# Mutating a minibinder against an acyltransferase

The target is an acyltransferase from the Terrabacteria group.

Target sequence: MRFLSSIRLIPVRLKAQYKKKQFLQNATCGQNLSVSSAAGCDSFDRQSIVIGDGCEIGAYLSAKCGARISIGNRTTIRSGLIGAAVSIVIGNDVIISNNVHIYDNNNHPTDPEQRLEMTQSGSFYGPLWAWGKSSRAPVVIEDNVWIGERSTILKGVTIGRGSIIGCDSVVTKSIPPYSVACGNPAKVVKCLK

Starting binder: MRTVEIEAKTLEELEEKLKKYPKEKRRIKKRLKRMNPGSAWRGNGVVIEIKEDGTFKLKLKLR

Folding the sequences together gives this model.
Amino acid sequence: MRFLSSIRLIPVRLKAQYKKKQFLQNATCGQNLSVSSAAGCDSFDRQSIVIGDGCEIGAYLSAKCGARISIGNRTTIRSGLIGAAVSIVIGNDVIISNNVHIYDNNNHPTDPEQRLEMTQSGSFYGPLWAWGKSSRAPVVIEDNVWIGERSTILKGVTIGRGSIIGCDSVVTKSIPPYSVACGNPAKVVKCLK
Amino acid sequence: MRTVEIEAKTLEELEEKLKKYPKEKRRIKKRLKRMNPGSAWRGNGVVIEIKEDGTFKLKLKLR
């Protein structure tokens, strides 16, 4: 009985190790990395995504050509999408909950005529679909920040050290340190110091 | 072990060139659903690059 139970568990363990090995082909990471089976990443080289020690990664990370994603130590990212066209910096001891989205760019142009050209081009992989054609500005998540589930962080935002973003928030402007912000658009509702 | 390099300017051209490699074709198409122009990915003996101009460049390790 024990041998059959062990045999049934071998594919799960090998699959998890295989997923981590694949993840590491696309990112540079420190020691004690934990990667969930849902996590993944893409980058033009392994130095475009750099992750520190003791992290848990469950989100998909994408660093476009020339972009960088930097994650400090002991940071947990449960799930979601983090997409950089310029720079996303996440500090130490950050907690990012499930289904959080962080983008340093608009993905697509705001001009309606440019969007018509995109959709009528006949190719979802053509140059009009590149993120480099839209507005972009770096995102910074400082140390000890906690971002609640299903929240979205937009381009150019700095979330200050020690702050909390409530669930289901859309952060369009920077948040000062040691603050609680929530809503769409997110606003500071409490100071923690 | 040999390496095949594939370049294509459109998805249609890429799919035509991948007909010779049906196992790899299915895995590559699945990965491409997560990728955009300006992305690259490495895994499973494949390197996939989509340049910002939309050109596909792939390297396949075959056995």

All structures and binding effects here are computed rather than measured, and would need confirming by experiment.

## Round 1

The starting binder is the first incumbent, or best design so far. Its L11 and F56 both rest against target Y125. What happens to predicted binding with L to F at position 11 and F to Y at position 56?

It falls sharply, and no reliable binding pose emerges. The larger side chains may crowd the pocket that holds Y125.

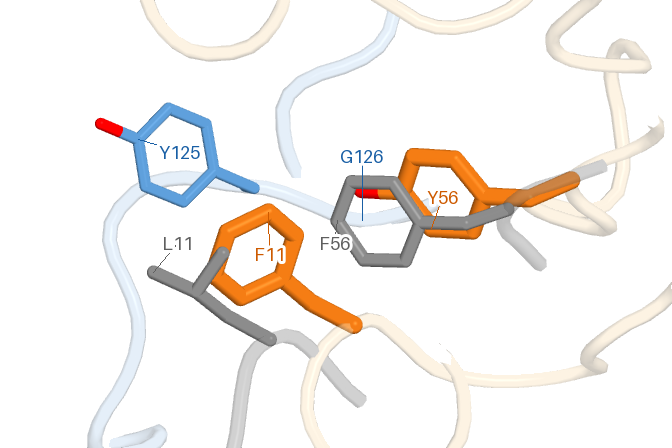
L to F at 11 and F to Y at 56 near target Y125 and G126, with old side chains gray, new ones orange and target residues blue. Each close-up shows one of several predicted models, with close polar atoms joined by dashes; some don't hold up in repeat predictions, and the text doesn't count them.

## Round 2

Binder G38 hydrogen-bonds to target C65, backbone to backbone, and F56 touches target Y125. Do G to N at position 38 and F to I at position 56 push predicted affinity up or down?

Far down, with the placement left uncertain. Losing the aromatic ring beside Y125 may matter, though either mutation could be responsible.

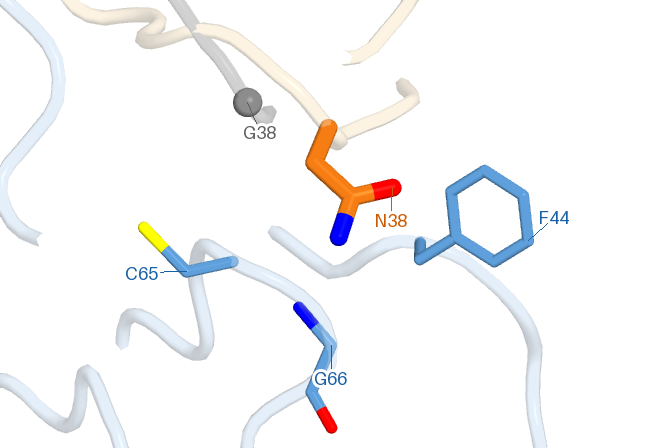
G to N at 38 near target F44 and C65.

## Round 3

Binder L32 holds target Y125 through packing and a backbone hydrogen bond, while D53 grazes target P127. Should L to F at position 32 with D to Y at position 53 be prioritized?

No, predicted binding drops steeply and no dependable complex forms. Added bulk around Y125 is again a plausible cause.

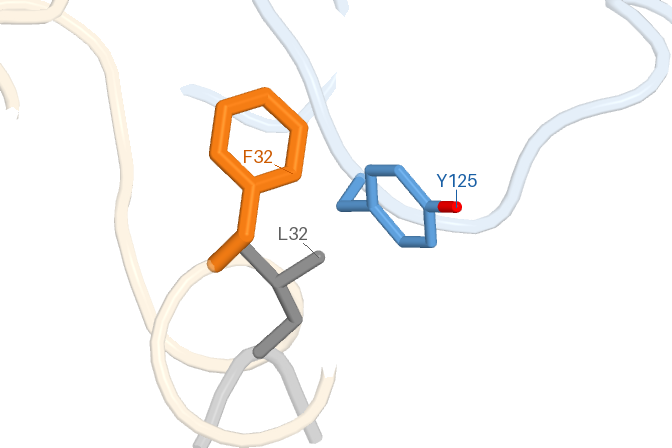
L to F at 32 beside target Y125.

## Round 4

Binder S39 hydrogen-bonds to target K64, and R42 to target Q25, N26, S43 and F44. Are S to D at position 39 and R to Y at position 42 likely to make the binder stickier?

No, likely far less sticky, with no settled pose. Tyrosine probably cannot reproduce arginine's spread of hydrogen bonds.

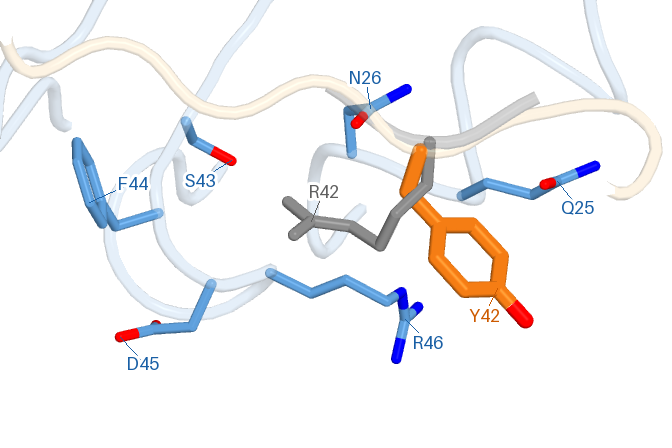
R to Y at 42, laid onto the earlier design's pose, near target Q25, N26, S43 and F44.

## Round 5

Binder S39 bonds to target K64, and D53 brushes target P127. Would you expect S to K at position 39 and D to L at position 53 to destabilise the complex?

Yes, severely, and the predicted placement becomes unreliable. Variants with either charge at 39 have now lost, so limited room may explain more than repulsion from K64.

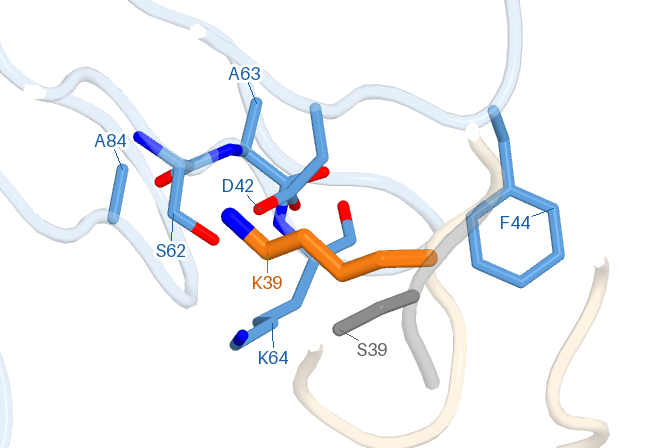
S to K at 39, laid onto the earlier design's pose, near target D42, F44 and K64.

## Round 6

Binder A40 pairs backbones with target S43 and touches F44, while E52 skims target P127 and A130. How does predicted binding respond to A to P at position 40 and E to L at position 52?

It plunges, leaving no trustworthy pose. Proline lacks a backbone NH and probably disrupts the strand pairing.

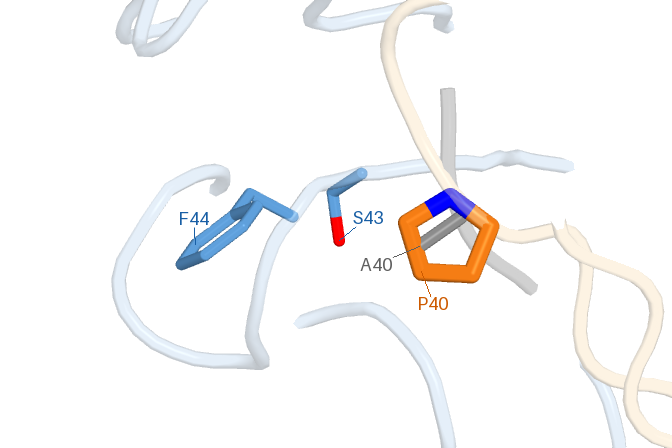
A to P at 40 beside target S43 and F44.

## Round 7

Binder N36 hydrogen-bonds to target K64, and G54 lies lightly against target Y125, G126 and P127. Which way do N to E at position 36 and G to A at position 54 move predicted affinity?

Down. E36 gains a salt bridge with K64 and touches target W131, and A54 meets G126 and P127, but binder L32 loses its packing against Y125. The new contacts may come at the cost of a snug fit there.

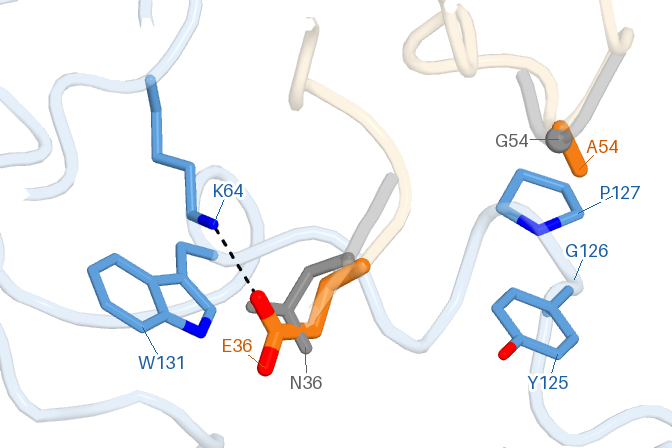
N to E at 36 and G to A at 54 near target K64, G126, P127 and W131.

## Round 8

Binder K33 grazes target Y125, and A40 pairs with target S43 and touches F44. Do K to R at position 33 and A to K at position 40 deserve priority?

Yes, predicted binding rises, and this variant becomes the incumbent. Both positions keep their contacts, while binder R42 trades a hydrogen bond to the backbone of target Q25 for packing against it. The contacts do not explain the gain.

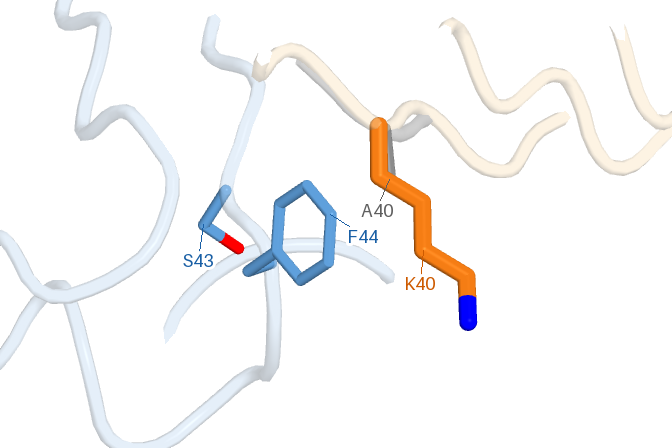
A to K at 40 beside target S43 and F44.

## Round 9

Binder P37 nestles against target Y125, W129 and A130, and K40 lies along target S43 and F44. Are P to Y at position 37 and K to G at position 40 likely to tighten the grip?

No, it is predicted to loosen greatly, with no clear pose. Tyrosine may not fit proline's niche, and glycine may make the strand too flexible.

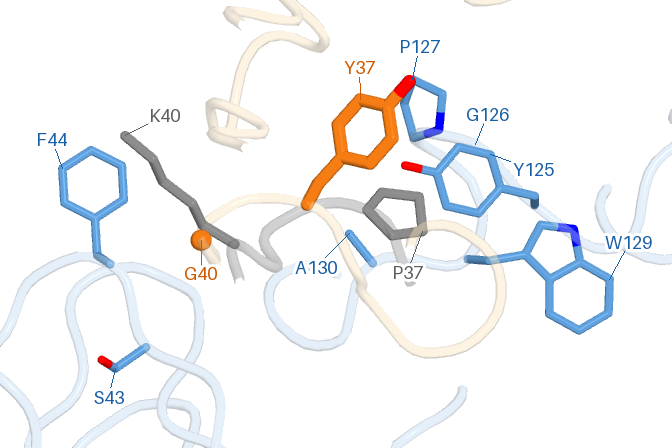
P to Y at 37 and K to G at 40 near target S43, F44, Y125, W129 and A130.

## Round 10

Binder R42 hydrogen-bonds to target N26, S43 and F44 and touches Q25 and D45, while G43 brushes target Q22 and Q25. Would you expect R to N at position 42 and G to L at position 43 to destabilise the complex?

Yes, it is likely destabilised. L43 reaches target Y18, K21 and Q25, but N42 bonds only to N26, and binder E49 loses target F44. Asparagine seems too short to span arginine's partners.

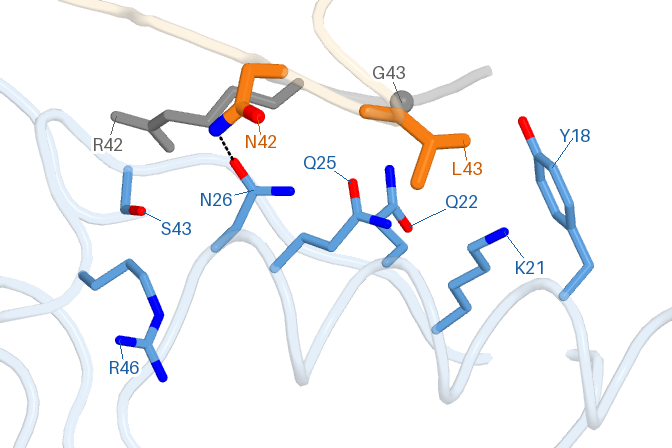
R to N at 42 and G to L at 43 near target Y18, K21, Q25, N26 and S43.

## Round 11

Binder R31 hydrogen-bonds to target Y60, and R42 links target N26, S43 and F44. What becomes of predicted binding with R to M at position 31 and R to Y at position 42?

It falls a long way. M31 merely leans on Y60. Y42 touches target Q25 and N26, keeping a backbone bond to N26 but none to S43 or F44. Packing appears a poor substitute for these hydrogen bonds.

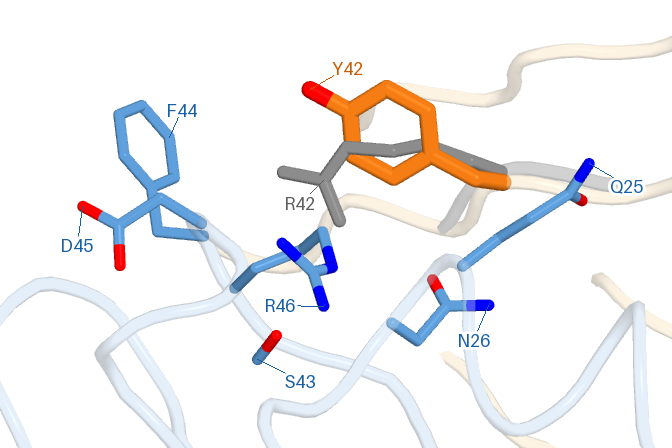
R to Y at 42 near target Q25, N26, S43 and F44.

## Round 12

Binder P37 sits against target Y125, W129 and A130, and N44 hydrogen-bonds to target Y18 and Q22. Do P to R at position 37 and N to G at position 44 raise or lower predicted affinity?

They lower it greatly, leaving the pose in doubt. Arginine probably suits this largely nonpolar niche poorly, and glycine has no side chain to offer Y18.

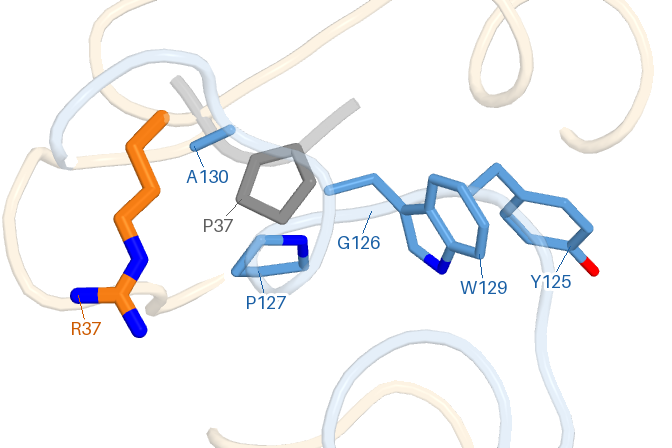
P to R at 37 near target Y125, W129 and A130.

## Round 13

Binder G38 pairs backbones with target C65, and E49 touches target F44. Should G to E at position 38 with E to Y at position 49 be prioritized?

Yes, predicted binding improves, giving a new incumbent. E38 keeps the pairing and adds packing against C65, while Y49 stays against F44. At target K64, binder R34 gains a backbone hydrogen bond as N36 and S39 switch from hydrogen bonding to packing. An aromatic partner may suit F44 better than a carboxylate, though neither mutation is tested alone.

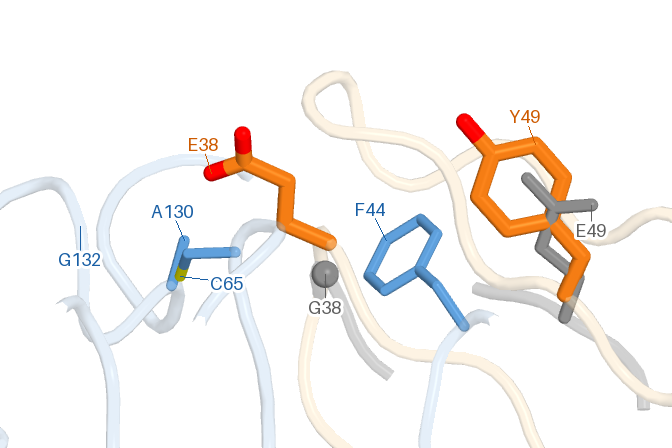
G to E at 38 and E to Y at 49 near target F44 and C65.

## Round 14

Binder E24 has no lasting target contact, and R31 hydrogen-bonds to target Y60. Are E to Q at position 24 and R to Q at position 31 likely to make the binder stickier?

Yes, likely stickier, and this variant takes over as incumbent. Q24 makes no lasting contact either, and Q31 keeps the bond to Y60, which apparently needs no positive charge. The unchanged contacts leave the gain unexplained.

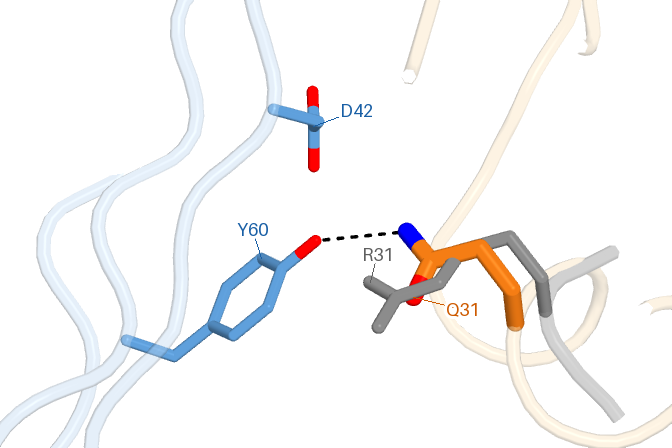
R to Q at 31 near target D42 and Y60.

## Round 15

Binder L32 makes a backbone hydrogen bond to target Y125, and E38 pairs with and touches target C65. Would you expect L to I at position 32 and E to Y at position 38 to destabilise the complex?

Yes, predicted stability declines. Both backbone bonds survive, I32 adds packing against Y125, and Y38 reaches target F44. However, binder E52 loses a salt bridge with target K133, which may outweigh those additions.

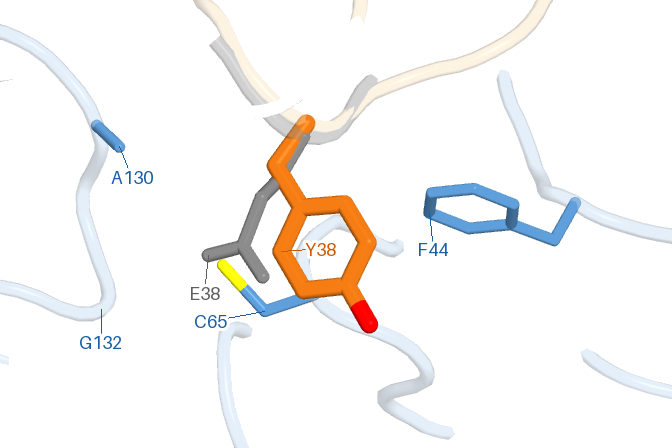
E to Y at 38 near target F44 and C65.

## Round 16

Binder N36 rests against target K64, and K40 pairs with target S43 and touches F44. What happens to predicted binding with N to K at position 36 and K to N at position 40?

It drops sharply, with no credible pose. K36 may repel K64, and asparagine may support the strand less well than alanine or lysine.

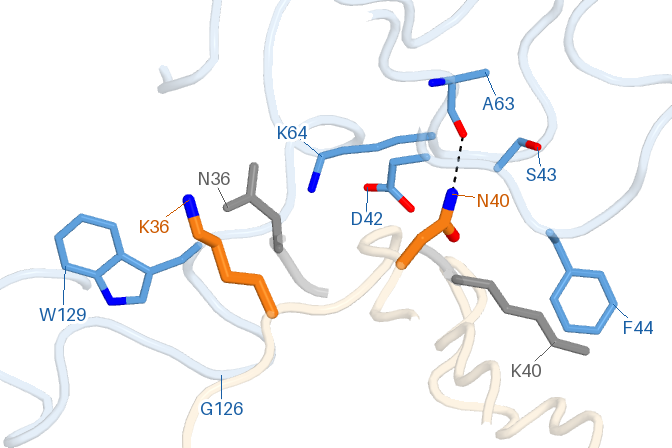
K to N at 40 and N to K at 36 near target S43, F44 and K64.

## What the target wants

The best design comes from round 14, carries the mutations of rounds 8, 13 and 14, and is predicted to bind far better than the start, with a confidently modelled interface.

Final binder: MRTVEIEAKTLEELEEKLKKYPKQKRRIKKQLRRMNPESKWRGNGVVIYIKEDGTFKLKLKLR

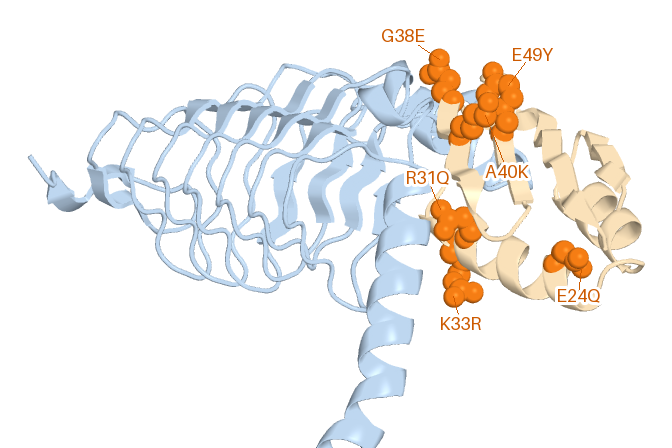
The final complex, with the target pale blue, the binder pale orange and side chains that differ from the start as orange spheres.

The predictions favor a binder strand whose positions 38 and 40 pair backbones with target C65 and S43, with glutamate and lysine there in the best design. They favor arginine at 42 to link target N26, S43 and F44, and an aromatic residue at 49 against F44. Neutral polar residues suit 31, facing target Y60, 44, facing Y18, and 36 and 39, beside K64. Around target Y125 they favor keeping the binder's nonpolar L32, P37, I50 and F56, with E52 nearby to meet target K133.

They disfavor extra bulk around Y125, proline or glycine at 40, charge at 36 or 39, and replacing R42. Because every round pairs two mutations, these preferences for individual positions remain inferences.